# Side-chain swaps in a minibinder for a phage minor tail protein

Our starting design is a 73-residue minibinder, modelled against a minor tail protein from an unclassified Caudoviricetes phage.

Starting design: RKFRARLPYFRAFFKAVDQFLDAPQSEKRKYYEEAKRVRNEFREDLIRKGELNPASGGYEYLREFLEFFEALL

Target: MGNTVSIDDMPDVVHEPYAFLLDKTGCEPIVERSGYGKILLTHLGERTKMTIKFRLDGRKWRWEKSHLFIDGKQQPLASGWDMYVAIHKDPDNGRRNFTPEGARKAAIPASQEVDETYLPTAVAKELGSLRKLTVKETTTIVPTVVSGKNQYLITLADGESGQKFVFTFGFEANTWQVVDMLLVNASGYDVTSYVGESQLDAFLSEIMGIAGRASQVTYNPGGSTQQAAATNSTMVRKSTVIRV

The binder lays helices 1 and 3 on a mostly helical site. From helix 1, F3, F10 and F14 rest along the target helix bearing H15, A19 and F20, while R6, R11 and D18 form salt bridges with target D12, D23 and K24, respectively. From helix 3, Y61 lies against target E16, P17, W63 and G80, and F65, F68 and F69 gather around target W81.

Every structure and outcome here is a computed prediction, with no laboratory measurement behind it. Each mutant is made from, and compared with, the best design so far, which we call the reference.

## 1. Y59L

Q: Should we worry that Y59L might wreck binding?

A: No, predicted binding improves greatly. In the binder's loop, Y59 leans on target E16, whereas leucine only grazes it. The binder repositions, and its R6 now rests against target H15. Perhaps the smaller side chain lets the whole interface seat better. This mutant becomes the reference.

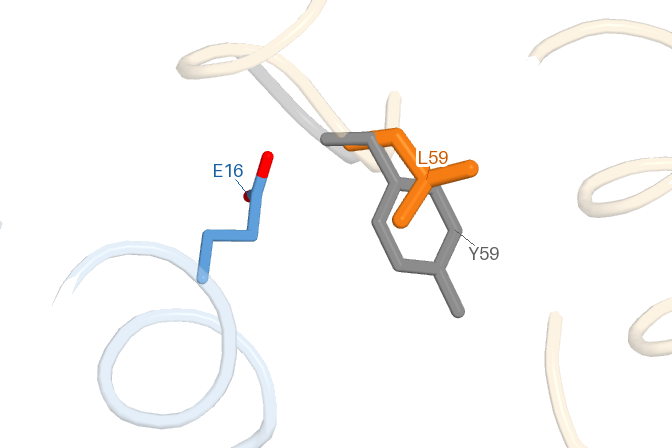
Y59L beside target E16, with the old binder laid onto the new pose, the old side chain gray, the new one orange and target residues blue. In every panel, a dashed line is a polar contact in that particular model; the text goes by what most predictions agree on, which may be fewer bonds.

## 2. F14R

Q: Which way does affinity move with F14R?

A: Sharply downward, in the prediction. In the reference, binder F14 lies against target F20 and D23. Arginine keeps both, reaches target Y84 and forms a salt bridge with D23, but the binder moves, and its R6 and L7 lose their packing against target H15 and L22. A new charge pair apparently cannot replace a flat, nonpolar ring here. We keep F14.

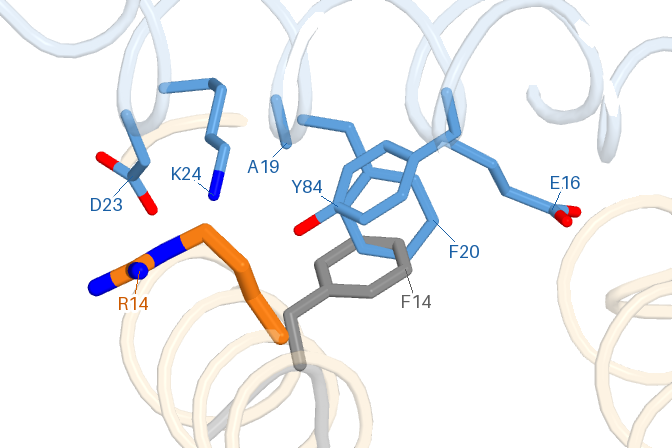
F14R among target F20, D23 and Y84.

## 3. R1S/F65I/F68K

Q: True or false: R1S/F65I/F68K and the reference bind about equally?

A: False; the mutant is predicted to bind better. Binder F65 has no lasting contact in the reference, but in the adjusted pose I65 meets target W81 and Y84. Binder S1 hydrogen-bonds to target D8, as the backbone of R1 did, and K68 takes over the old ring's contact with W81. Binder Y61 and E64 also gain hydrogen bonds to the backbone of target G80. Isoleucine may fit better, though no swap can take sole credit. All three carry forward.

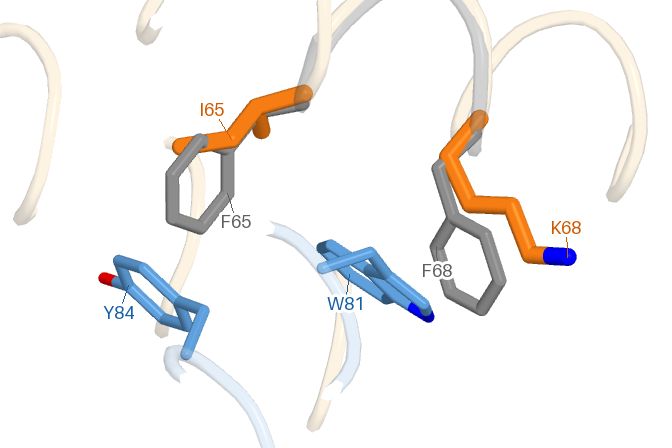
F65I and F68K beside target W81 and Y84, with the old binder laid onto the new pose.

## 4. F10Y/R11V/D18S

Q: What does F10Y/R11V/D18S do to binding?

A: Predicted binding weakens. Binder Y10 keeps the contacts of F10, and V11 rests on target D23. Binder S18 hydrogen-bonds to target K24 and Y84, but gives up aspartate's salt bridge to K24 and its hold on target H88. That is a plausible cost, although the other swaps may contribute. The reference stands.

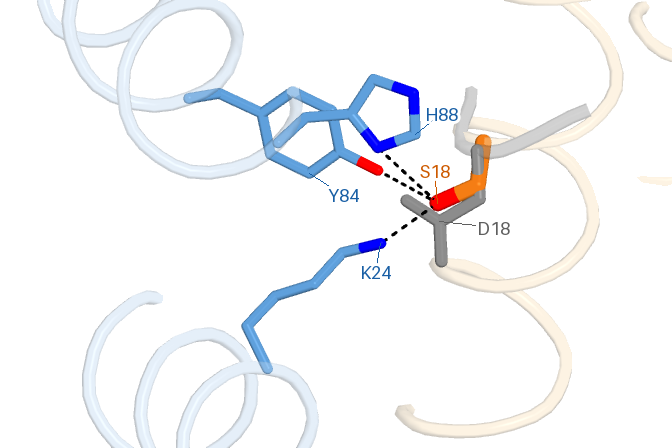
D18S with target K24, Y84 and H88.

## 5. F14V

Q: Is there reason to fear that F14V harms binding?

A: Yes, binding is predicted to worsen. Binder F14 now spans target A19, F20, D23 and Y84, while valine reaches only F20 and D23, and the binder settles differently. Being nonpolar seems insufficient without the ring's breadth. F14 stays.

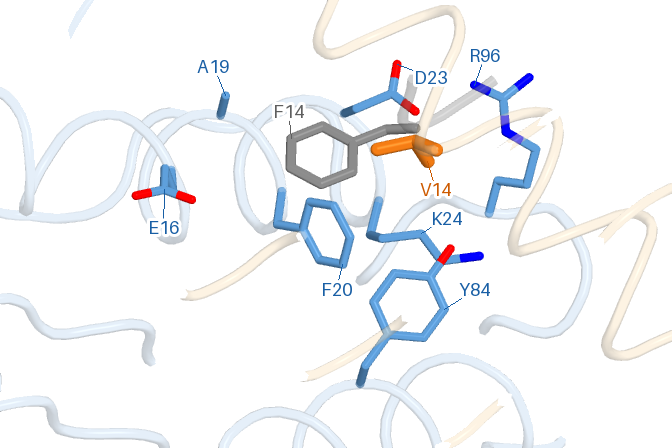
F14V among target A19, F20, D23 and Y84.

## 6. I65Y

Q: Where does I65Y take the affinity?

A: Downward, as modelled. Tyrosine touches target W81 and Y84 just as isoleucine does, but binder Y61 loses target F20, and binder E64 loses its bond to target G80. A bulky ring may disturb its neighbours, which would also fit the earlier gain when F65 was among the residues replaced. We keep I65.

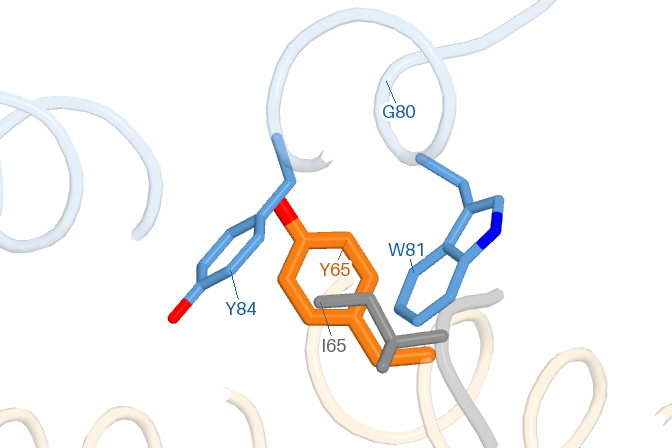
I65Y near target G80, W81 and Y84.

## 7. E64D

Q: The claim is that E64D binds about as well as the reference. True or false?

A: True, according to the prediction. Binder E64 hydrogen-bonds to the backbone of target G80, and the shorter aspartate finds no regular partner. That bond therefore appears dispensable. The reference keeps E64.

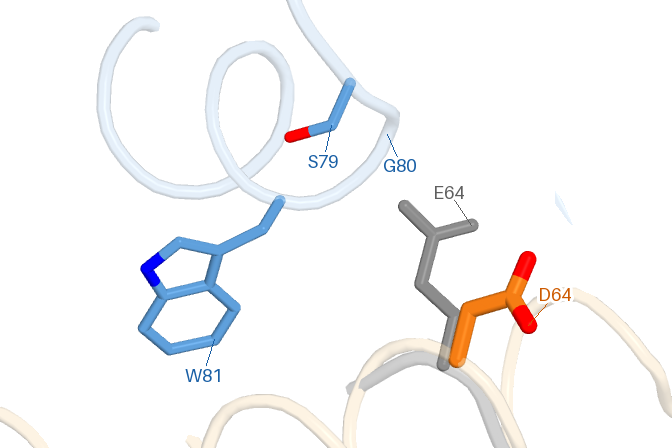
E64D near target S79, G80 and W81.

## 8. F3H

Q: What consequence does F3H have for binding?

A: Essentially none is predicted. Histidine keeps the contacts with target I7 and Y18 and the backbone hydrogen bond to target D8, while letting go of target H15 and A19. This end of the interface seems to tolerate a smaller, more polar ring. With nothing gained, F3 remains.

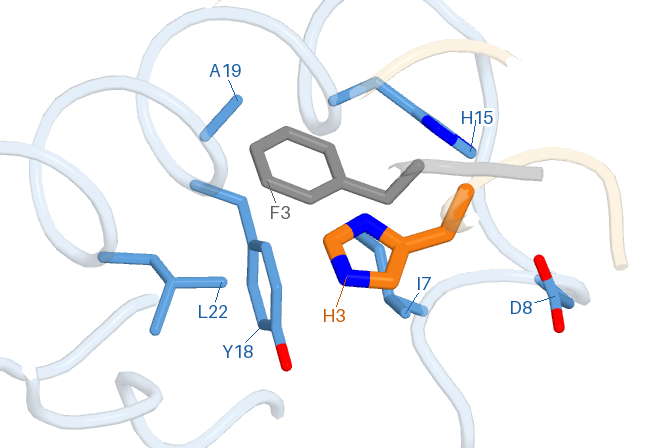
F3H among target I7, D8, H15, Y18 and A19.

## 9. V17E/D18P/L72M

Q: Might V17E/D18P/L72M damage binding?

A: Yes, it is expected to. Binder E17 and M72 still meet target Y84 and W81, respectively, but P18 only brushes target K24 and H88, losing aspartate's salt bridge and hydrogen bonds. Binder F14 also comes away from Y84. Proline lacks the backbone NH that a helix uses, making it the leading suspect, though it is not tested alone. The reference holds.

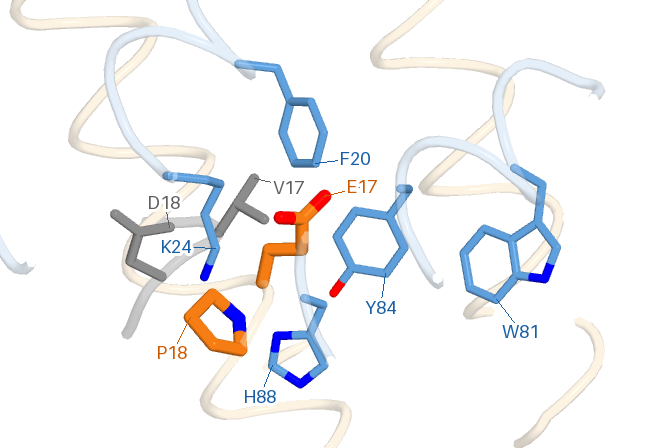
V17E and D18P near target K24, Y84 and H88.

## 10. F3L/F14D/E60K

Q: In which direction does F3L/F14D/E60K move affinity?

A: Predicted affinity falls steeply. Binder D14 puts a negative charge beside target D23 and loses the ring's contact with target A19. Binder L3 keeps only target I7 and Y18, and binder K60 loses the backbone hydrogen bond that E60 makes to target E16. Repulsion at position 14 probably adds to the loss of its ring, but the three effects cannot be separated. None carries forward.

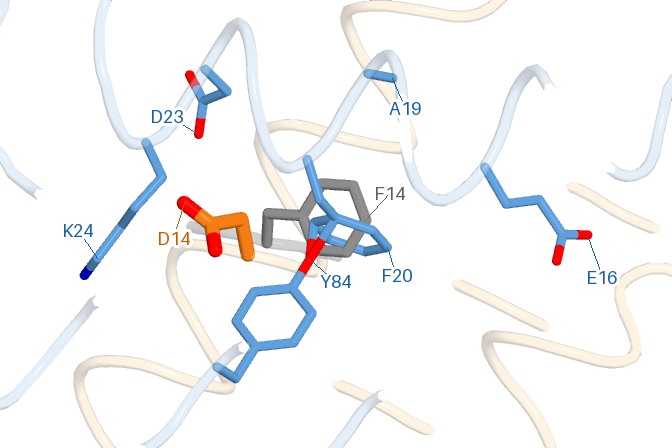
F14D among target A19, F20, D23 and Y84.

## 11. R11E/L59V/L72E

Q: True or false: R11E/L59V/L72E leaves binding about where it is?

A: False; the mutant is predicted to bind worse. Binder L72 rests on target W81, which glutamate scarcely reaches. Binder positions 11 and 59 make only glancing contacts before and after, although E11 brings an acid near target D23. Lost nonpolar contact and unfavourable charge could both matter, and new contacts from binder A55 and S56 evidently do not compensate. The reference is unchanged.

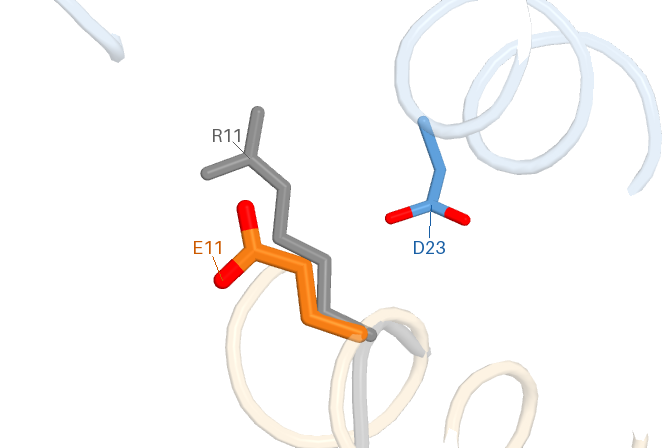
R11E near target D23, with the old binder laid onto the new pose.

## 12. Y61F/E64D/F69M

Q: How does Y61F/E64D/F69M affect binding?

A: Predicted binding strengthens. Without the hydroxyl, binder F61 loses the hydrogen bond to target G80, yet it still lies against target E16, F20, W63 and G80, and trades target M83 for P17. Binder M69 keeps the contact with target W81, D64 again has no regular partner, and binder F14 gains target K24. Since E64D alone is neutral, the benefit probably comes from one or both of the other swaps. This mutant becomes the reference.

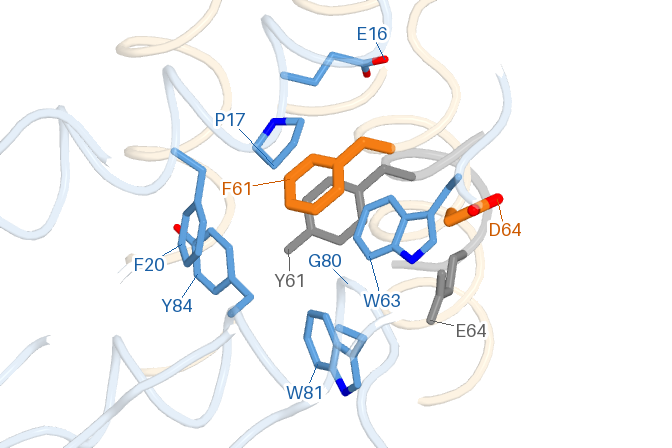
Y61F and E64D with target E16, P17, F20, W63 and G80.

## 13. F61Q

Q: Should F61Q make us nervous about binding?

A: Yes, modelled binding worsens. Of the ring's partners, glutamine retains only target W63, and the backbone hydrogen bond to target E16 goes too. A flexible, polar side chain seems a poor match for the surface around target P17 and F20. We keep F61.

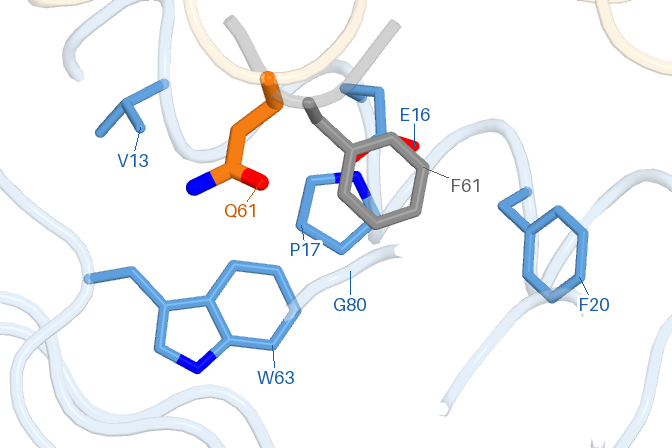
F61Q among target E16, P17, F20, W63 and G80.

## 14. K68R

Q: Which way does affinity go with K68R?

A: It is predicted to stay about level. Both side chains lie against target W81, and both offer a long carbon stem with a positive tip, which may make them interchangeable beside an aromatic ring. K68 stays.

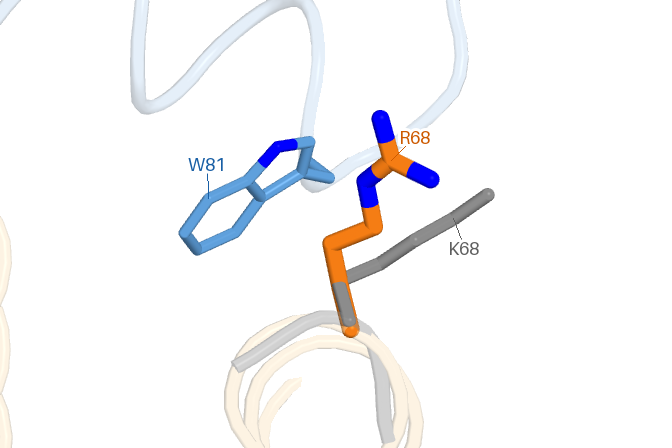
K68R beside target W81.

## 15. S1K/R11L/D18Y

Q: Suppose we claim that S1K/R11L/D18Y binds much like the reference. True or false?

A: False; predicted binding is far worse. In the reference, binder R11 forms salt bridges with target D23 and E206, and binder D18 forms one with target K24. L11 and Y18 still touch the target, and Y18 hydrogen-bonds to D23, but those charge pairs vanish and the binder moves. Binder K1 holds target D8 through its backbone. The lost salt bridges are a likely cause, with the blame undivided among the swaps. The reference stands.

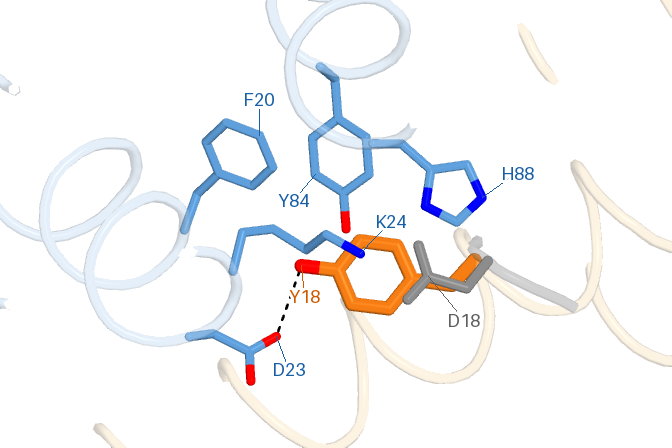
D18Y among target D23, K24, Y84 and H88.

## 16. K2R/V17N/I65L

Q: What follows for binding from K2R/V17N/I65L?

A: Little change is predicted. Binder R2 adds a salt bridge to target D12 and hydrogen bonds to the backbone of target D8 and M10. Binder N17 stays on target Y84, and L65 touches that residue as well as target W81. The added contacts do not explain the level result. The swaps are not kept.

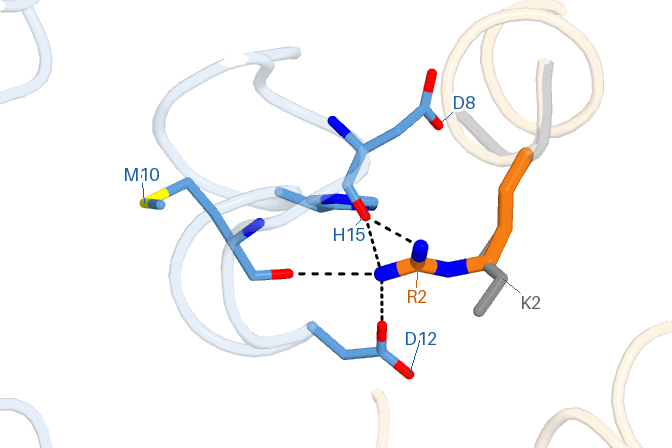
K2R near target D8, M10 and D12.

## 17. S1N

Q: Need we worry that S1N spoils binding?

A: No, predicted binding is about the same. Asparagine hydrogen-bonds to target D8 as serine does and also leans against it, while binder K2 loses its backbone bond there. Either small polar residue seems to serve, and S1 remains.

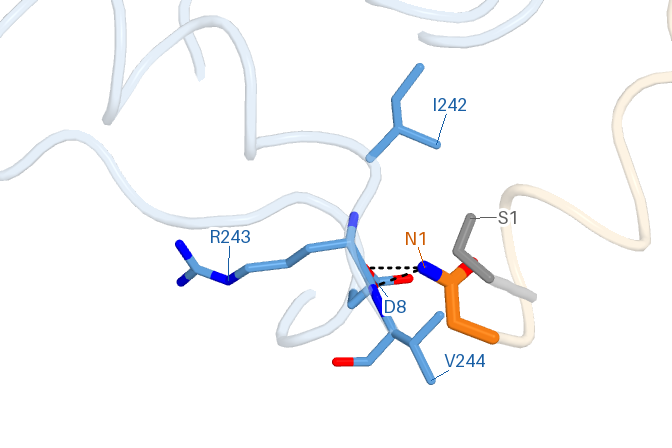
S1N beside target D8.

## What the target wants

The best design is mutant 12, which carries R1S/Y59L/Y61F/E64D/F65I/F68K/F69M. It is predicted to bind far better than the start, with a confidently modelled interface.

Final design: SKFRARLPYFRAFFKAVDQFLDAPQSEKRKYYEEAKRVRNEFREDLIRKGELNPASGGLEFLRDILEKMEALL

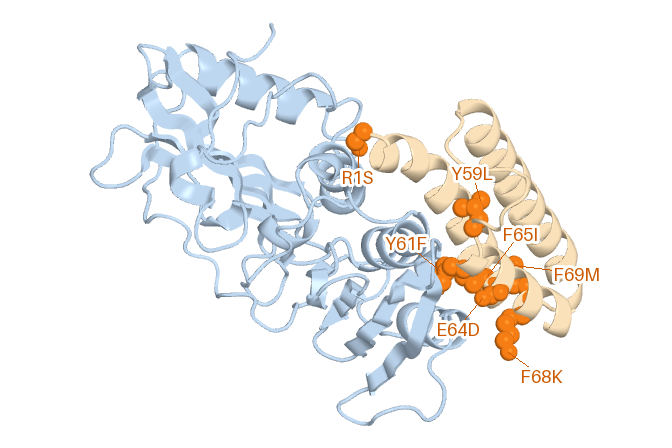
The final complex, with the target pale blue, the binder pale orange and the side chains that differ from the start as orange spheres.

On binder helix 1, the predictions favor phenylalanine at 14, spread across target A19, F20 and Y84. They also favor D18 facing target K24, Y84 and H88, and R11 facing target D23 and E206, although that evidence comes from combined swaps.

In the binder's loop and helix 3, they favor leucine over tyrosine at 59, an aromatic ring at 61 against target P17, F20 and W63, and an aliphatic residue at 65. Binder K68, M69 and L72 complete the cover of target W81, with arginine serving equally at 68. Binder positions 1, 3 and 64 tolerate the single swaps tried there.

The predictions argue against a small or charged residue at binder position 14, glutamine at 61 and tyrosine at 65. More tentatively, they argue against an acid at 72 and against giving up the matched charges at 11 and 18.